A glutamine in a surface loop is the landmark of this site on the target, a TOBE domain protein from Sulfurimonas. A 90-residue minibinder sets one end of its third helix against that loop and lays the rest across the neighboring strands. All structures and outcomes here are computed predictions, and none has been tested by experiment.

Target sequence: MSHIIAQVQEIQSVQNLNILSFTCKDIALKMMSLDLNDTITKDSQVMLTCKPTAIAIGKNIQGELSYANQLHVTIVSLEVGQLLCALKLQFKEFVLESIITTDSQKRMQLQAGDEVTALIKSSDLSIKEVL

Starting binder: GDEVVKKIIDVLKEPENEDEDAEAKEKIADIVKDYFIENGKPEESLKDGDIIGRIVIAEINAEFGDYEEFKKNGVDYMEGYIRALLSLYD

Folding the sequences together gives this model.
Amino acid sequence: MSHIIAQVQEIQSVQNLNILSFTCKDIALKMMSLDLNDTITKDSQVMLTCKPTAIAIGKNIQGELSYANQLHVTIVSLEVGQLLCALKLQFKEFVLESIITTDSQKRMQLQAGDEVTALIKSSDLSIKEVL
Amino acid sequence: GDEVVKKIIDVLKEPENEDEDAEAKEKIADIVKDYFIENGKPEESLKDGDIIGRIVIAEINAEFGDYEEFKKNGVDYMEGYIRALLSLYD
Repeated sequence: MSHIIAQVQEIQSVQNLNILSFTCKDIALKMMSLDLNDTITKDSQVMLTCKPTAIAIGKNIQGELSYANQLHVTIVSLEVGQLLCALKLQFKEFVLESIITTDSQKRMQLQAGDEVTALIKSSDLSIKEVL
Repeated sequence: GDEVVKKIIDVLKEPENEDEDAEAKEKIADIVKDYFIENGKPEESLKDGDIIGRIVIAEINAEFGDYEEFKKNGVDYMEGYIRALLSLYD
């Protein structure tokens, strides 16, 4: 559901393993893939996507995290259920969705207007299409 | 249970080439919410139903790319996949 438009900057490959770097509005993104369409090259424009359940939220992080994609976002709105909480996030001109547990939302006291970090592993980012 | 899974499969078998994930999400959400109501779940669980509808569509798109590719696996496979997916959230 979440879509980010980005440009390929670098592709590093060893056998089937590919590590791609992208630029999106001066922000670096990383993707790891075990299968990559051969038509994708440096400077390709792509639509990146990520499952909402794979986007973690960090608030007031101290120290370092291994997440390759750490996006500064604003929480636009929340939908709070009994067990699940859906977050609508603003990243630059893009809107992302993160789904976390309600327990986490309550413990972190997440609210609309909060500035937080969206955390996405390089293995959870995918290319939906080449533009 | 099994009735919820079959109803979700019926939604997913509707005409392909629809570019509107939103309609499928809403129908799946309604199926899950109706199930919660029938089982006496609290009203907060209705929002969970809405969110589960979005999860189901997101998981299918992530695994298969689109509904057309998912449907090529056949009805028995589709039911097994949806049943397994829903068991993670029940």

At the start, binder residues E44, S45 and D48 gather around that glutamine, target Q82. Farther along helix 3, binder I51 and I55 cover target I99, binder R54 pairs with target E79 and E97, and binder E59 pairs with target K51. Every substitution below is in the binder, and each design is built from, and compared with, the running best.

The first design makes K25R in helix 2, where the lysine only grazes target M1. With K25R, the binder is predicted to hold the target less firmly. The charge is preserved and no reliable bound arrangement emerges, so the contacts do not explain the loss.

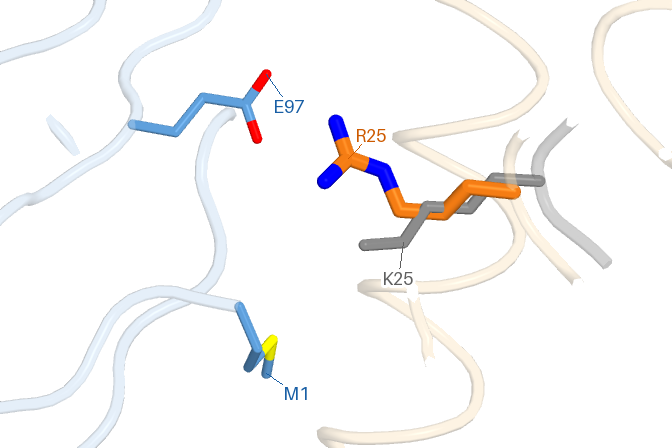
K25R near target M1 and E97, with the old side chain in gray, the new one in orange and target residues in blue. Each close-up shows one of several predicted models, with close polar atoms joined by dashes; the text follows the consensus of the predictions, so the two can differ.

E44R/A62N changes both ends of the binding helix: E44 rests on target Q82 and shares a backbone-to-backbone hydrogen bond with it, while A62 lies against target K51. Computationally, this binder compares very unfavorably with the running best, and its placement is uncertain. Either the charge reversal or the larger residue beside K51 could be responsible.

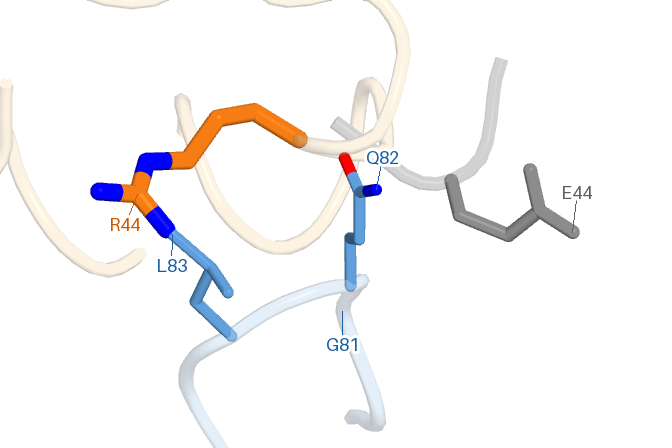
E44R laid onto the earlier design's pose, beside target G81, Q82 and L83.

D48N alters an aspartate that nestles against target G81, Q82 and L83 and hydrogen bonds to the backbone of Q82, L83 and L84. Should D48N be adopted, the target is expected to be held much more weakly. The new contacts cannot be assigned. A carboxylate can accept hydrogen bonds from backbone NH groups through both oxygens; asparagine replaces one with a donor and loses the charge, probably spoiling the fit.

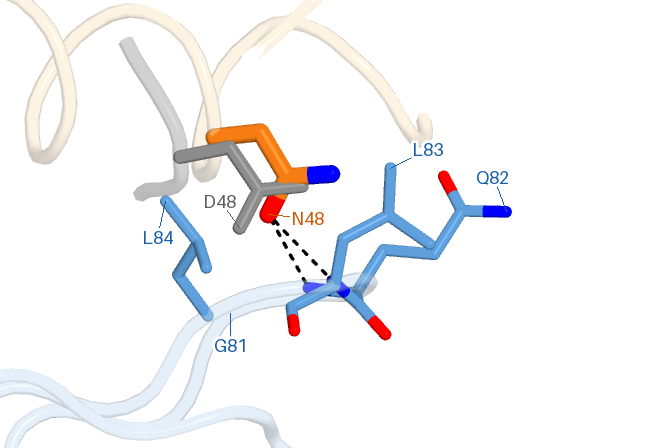
D48N beside target G81, Q82, L83 and L84.

D48N/E59Q repeats that change at the loop and also neutralizes E59, which leans on target K51 and forms a salt bridge with it. In terms of predicted binding, the pair makes the binder far inferior to the running best. No dependable complex results. Since D48N alone is already very damaging, this says little about E59Q.

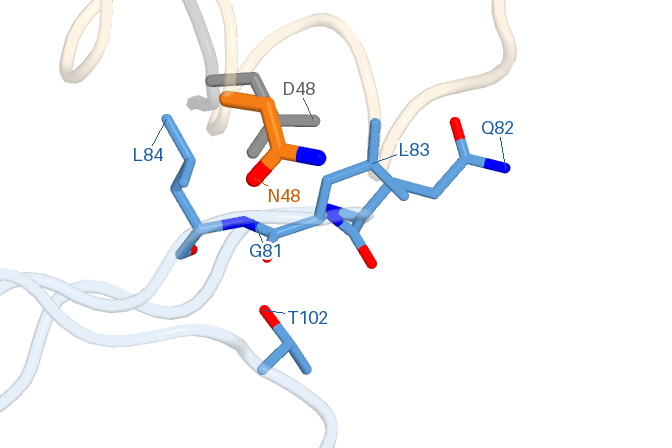
D48N laid onto the earlier design's pose, with target G81 through L84 and T102.

S45K/E59S replaces the serine that hydrogen bonds to target Q82 and the glutamate paired with target K51. The computed verdict: strongly destabilizing for binding. The binder's position is unresolved. Serine cannot keep the salt bridge, and a long lysine may fit poorly beside Q82, but the two effects cannot be separated.

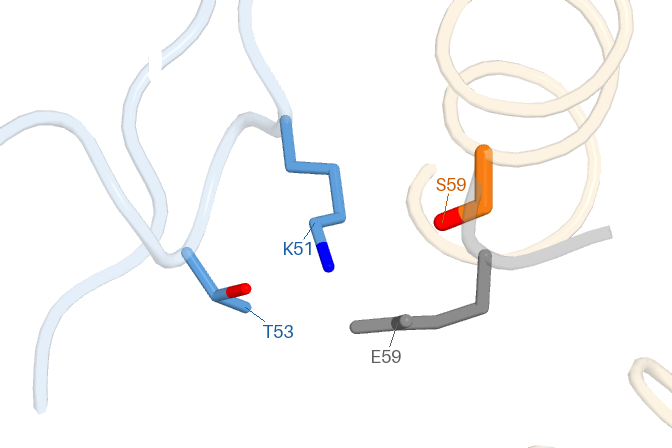
E59S near target K51 and T53.

I52K changes a helix 3 isoleucine that just brushes target L84. Think of I52K as a downgrade to predicted binding. There is no trustworthy pose to inspect, but a hydrophobic residue with so little target contact may support the binder's own core, where a charge would be costly.

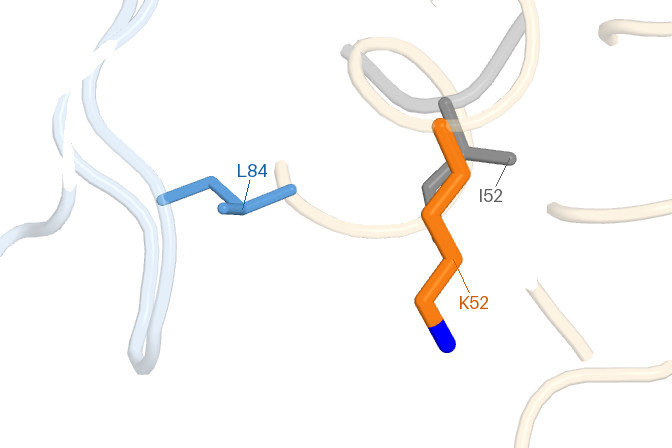
I52K beside target L84.

D48S returns to the aspartate that grips the backbone of target Q82, L83 and L84. With D48S, the modelled binder holds the target far less firmly and finds no clear position. Serine is shorter and uncharged. Taken with D48N, this suggests that the loop needs the carboxylate itself, and that polarity alone is insufficient.

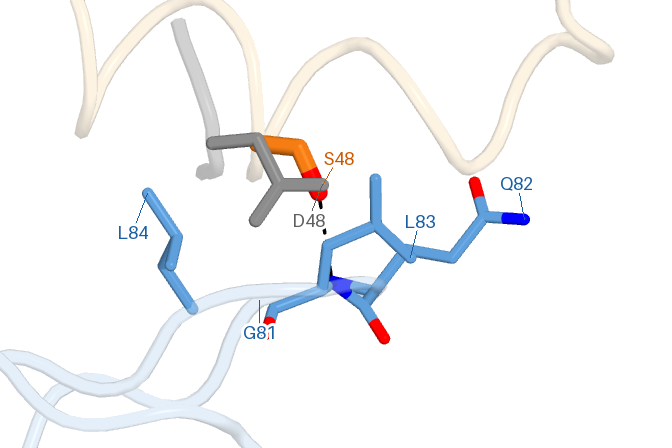
D48S next to target G81, Q82, L83 and L84.

A62V enlarges the alanine lying against target K51. Computationally, the binder carrying A62V binds much less favorably than the running best. Its contacts are uncertain, but valine branches close to the backbone, so it may crowd K51, and it generally suits a helix less well than alanine does.

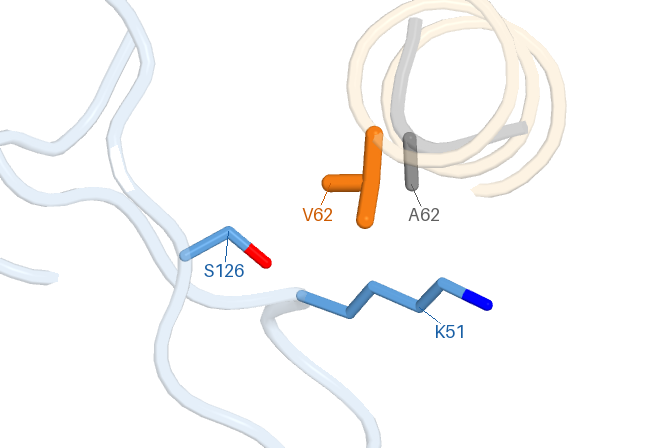
A62V near target K51 and S126.

R54Q replaces the arginine that forms salt bridges with target E79 and E97 and lies along the latter. Should R54Q be adopted, the predicted hold on the target will be far weaker. No convincing pose remains. A neutral glutamine presumably leaves these acidic residues poorly compensated, especially with binder D50 also close to E79.

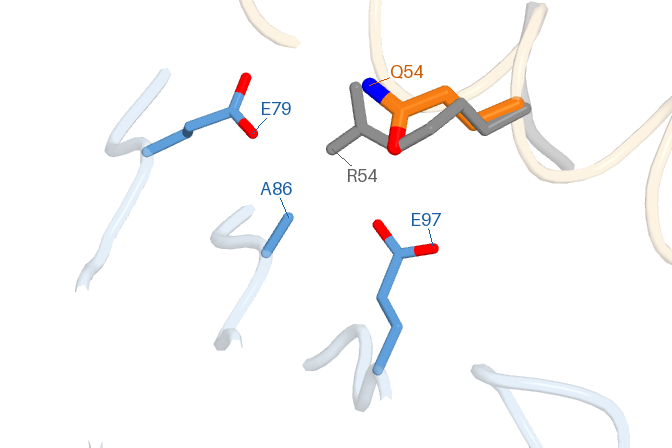
R54Q laid onto the earlier design's pose, with target E79, A86 and E97.

I31V trims a helix 2 residue that has no steady contact with the target. In terms of predicted binding, I31V makes the binder superior to the running best, and it is carried forward. The valine has no steady target contact either, so direct contacts do not explain the gain. A small adjustment in how the binder's helices pack is one possibility.

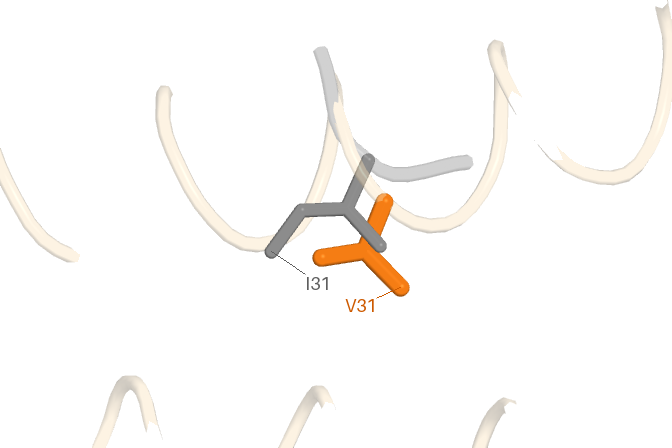
I31V, with no target residue close enough to be drawn.

N61L changes a helix 3 asparagine that also lacks a lasting target contact. The predicted verdict: destabilizing for binding. The leucine reaches target M1, but binder S45 loses its hydrogen bond to target Q82, and binder R54 no longer packs against target E97. The added contact seems to come at the expense of established ones.

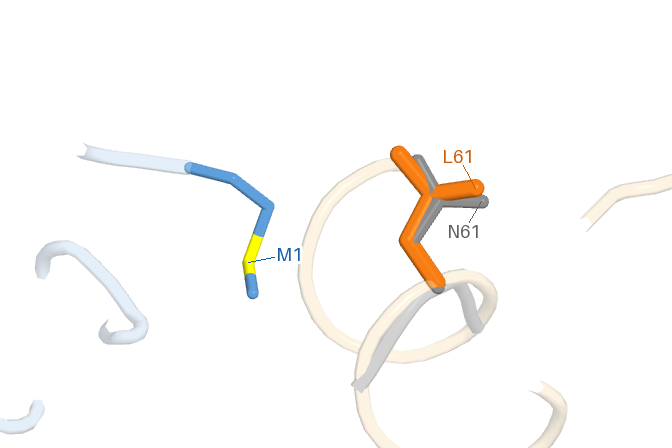
N61L beside target M1.

I55V/A62R shortens the isoleucine covering target T53 and I99 and lengthens the alanine next to target K51. Think of this pair as a large downgrade to computed binding. The complex is poorly defined. Valine may leave a gap over I99, while arginine would bring bulk and like charge to K51; either could account for the result.

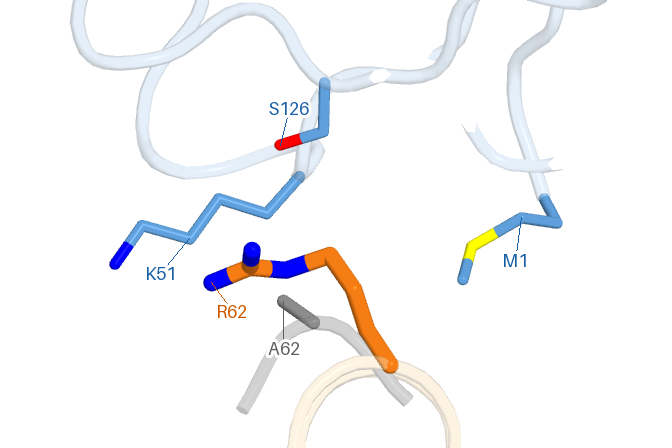
A62R near target M1, K51 and S126.

S45V exchanges the serine that hydrogen bonds to target Q82 for a small nonpolar residue. With S45V, the binder is predicted to hold the target much more firmly, and the running best becomes I31V/S45V. Valine now packs against Q82. Elsewhere, binder E63 gains a salt bridge with target K51, and binder Y89 meets target L83. Binder E44 loses its backbone hydrogen bond to Q82, and binder D48 and A58 stop packing against target L83 and M1, respectively. An exposed hydrogen bond competes with water, so nonpolar packing may be worth more here, though the wider rearrangement could also contribute.

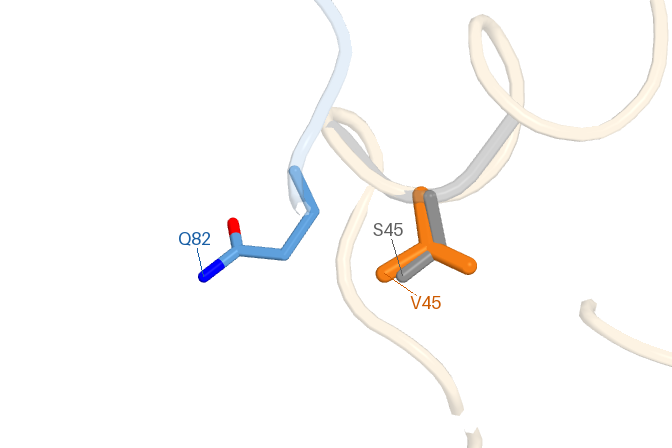
S45V beside target Q82.

E59V replaces a glutamate that still forms a salt bridge with target K51. Computationally, this binder binds far less favorably than the running best, and it cannot be placed reliably. Here position 59 changes alone, which suggests that its charge matters even with binder E63 available to K51. Valine's poor fit to helices may add to the cost.

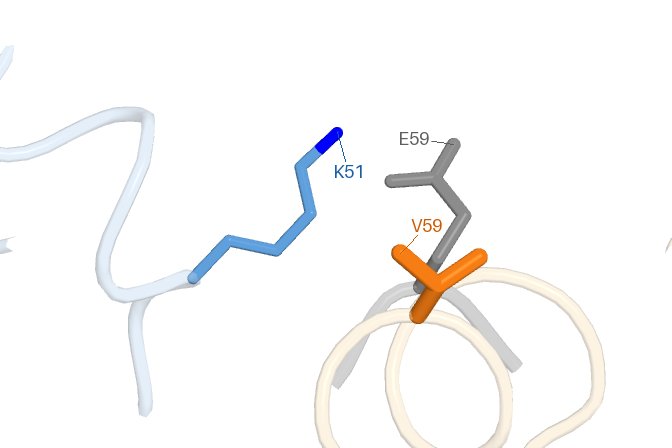
E59V beside target K51.

V45I/L88I enlarges the valine on target Q82 and reshapes a helix 4 leucine that skims target L83. Should the pair be adopted, the target is expected to be held much more weakly. Both isoleucines keep the contacts of the residues they replace, so the contacts offer no explanation. Extra bulk at 45 or altered internal packing at 88 might be involved.

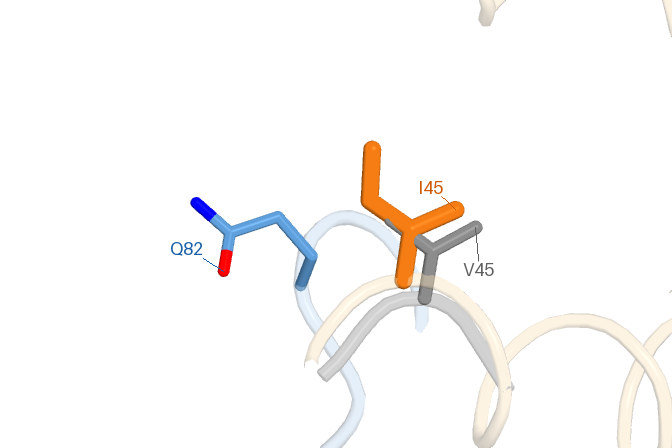
V45I next to target Q82.

E44W puts a tryptophan where the glutamate now makes only glancing contact with target G81 and Q82. In terms of modelled binding, E44W leaves the binder far inferior to the running best. The ring's position is uncertain. It may be too large for the edge of the loop, and an acidic residue near the start of a helix often helps stabilize it.

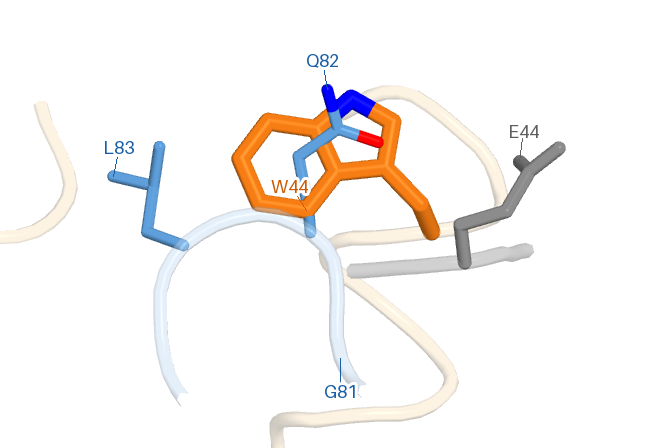
E44W laid onto the earlier design's pose, near target G81, Q82 and L83.

I55R/E59D changes the isoleucine over target T53 and I99 and shortens the glutamate paired with target K51. The computed verdict: severely destabilizing for binding. No credible pose emerges. Arginine would push a charge onto a largely nonpolar patch, and aspartate may fall short of K51, but neither substitution is tested alone.

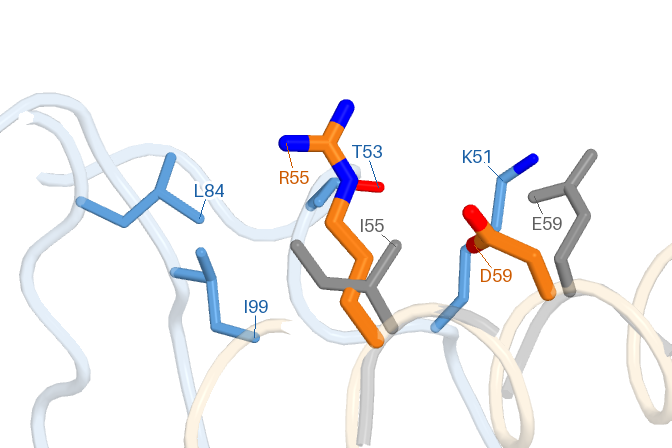
I55R/E59D with target K51, T53, L84 and I99.

V45I/K47R alters the valine against target Q82 and the lysine against target G81. Think of V45I/K47R as a downgrade to expected binding. Both new residues keep those partners, and binder E18 even gains a salt bridge with target K128. Both designs containing V45I lose ground, hinting at limited room at 45, although each carries another substitution.

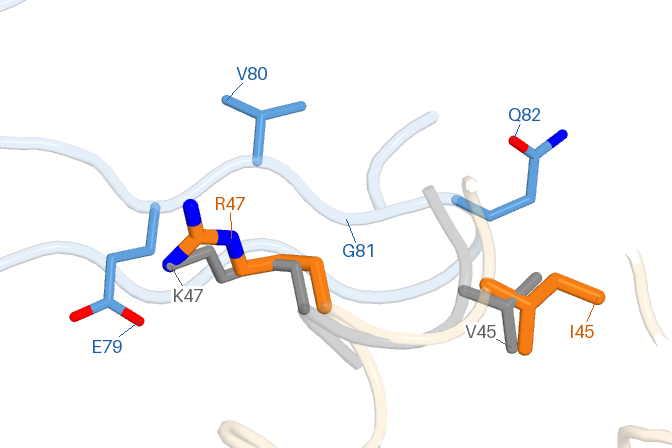
V45I/K47R with target E79, V80, G81 and Q82.

I9M/V45A changes a helix 1 isoleucine with no steady target contact and shrinks the valine on target Q82. With I9M/V45A, the binder is predicted to hold the target more firmly, and both are carried forward. Methionine makes no steady target contact, while alanine still touches Q82. Binder P42 now packs there too, binder E44 regains its backbone hydrogen bond to Q82, and binder E18 pairs with target K128. Alanine may let the helix settle closer to the loop, but its share cannot be separated from that of I9M.

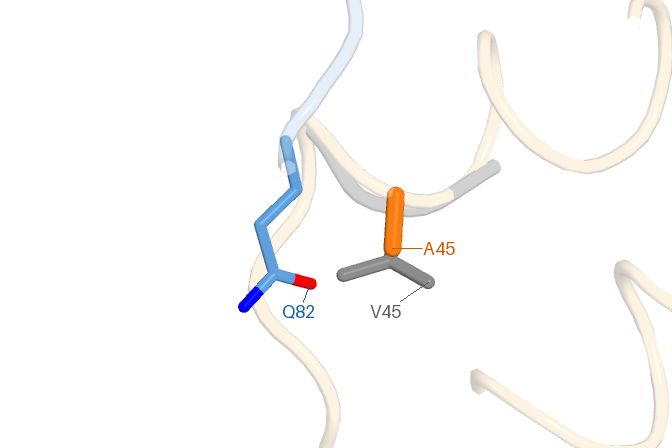
V45A beside target Q82.

The best design overall is I9M/I31V/S45A relative to the start. It is predicted to bind far better than the starting binder, with a confidently modelled interface.

Final binder: GDEVVKKIMDVLKEPENEDEDAEAKEKIADVVKDYFIENGKPEEALKDGDIIGRIVIAEINAEFGDYEEFKKNGVDYMEGYIRALLSLYD

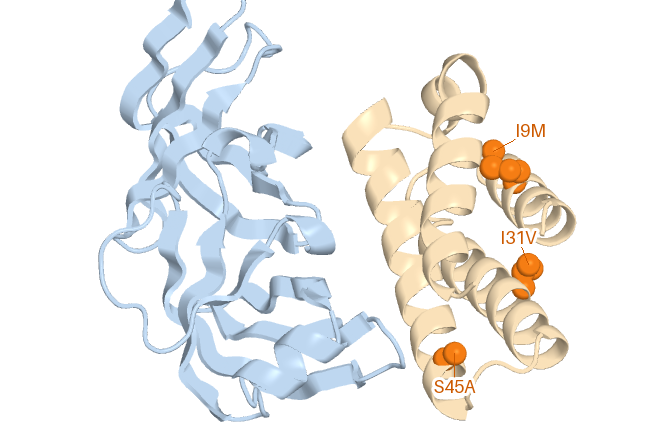
The whole final complex, with the target in pale blue, the binder in pale orange and the side chains that differ from the start as orange spheres.

For this target, the predictions favor a helix with a nonpolar center and well-placed charges. The clearest needs are binder D48, a carboxylate for the backbone of target Q82 through L84; binder R54, a positive charge for target E79 and E97; and binder E59, an acid for target K51, joined by binder E63. Binder I51 and I55 supply hydrophobic cover around target I99, although I51 is never varied and I55 never alone.

Around these anchors, the predictions favor small side chains: alanine or valine at binder position 45 against target Q82, and alanine at 62 against target K51. Changes away from the interface, such as I31V, can also help. The predictions argue against neutralizing the charged anchors, putting lysine at binder position 52, adding bulk at 44, 62 and possibly 45, and accepting a new peripheral contact that disturbs the central ones.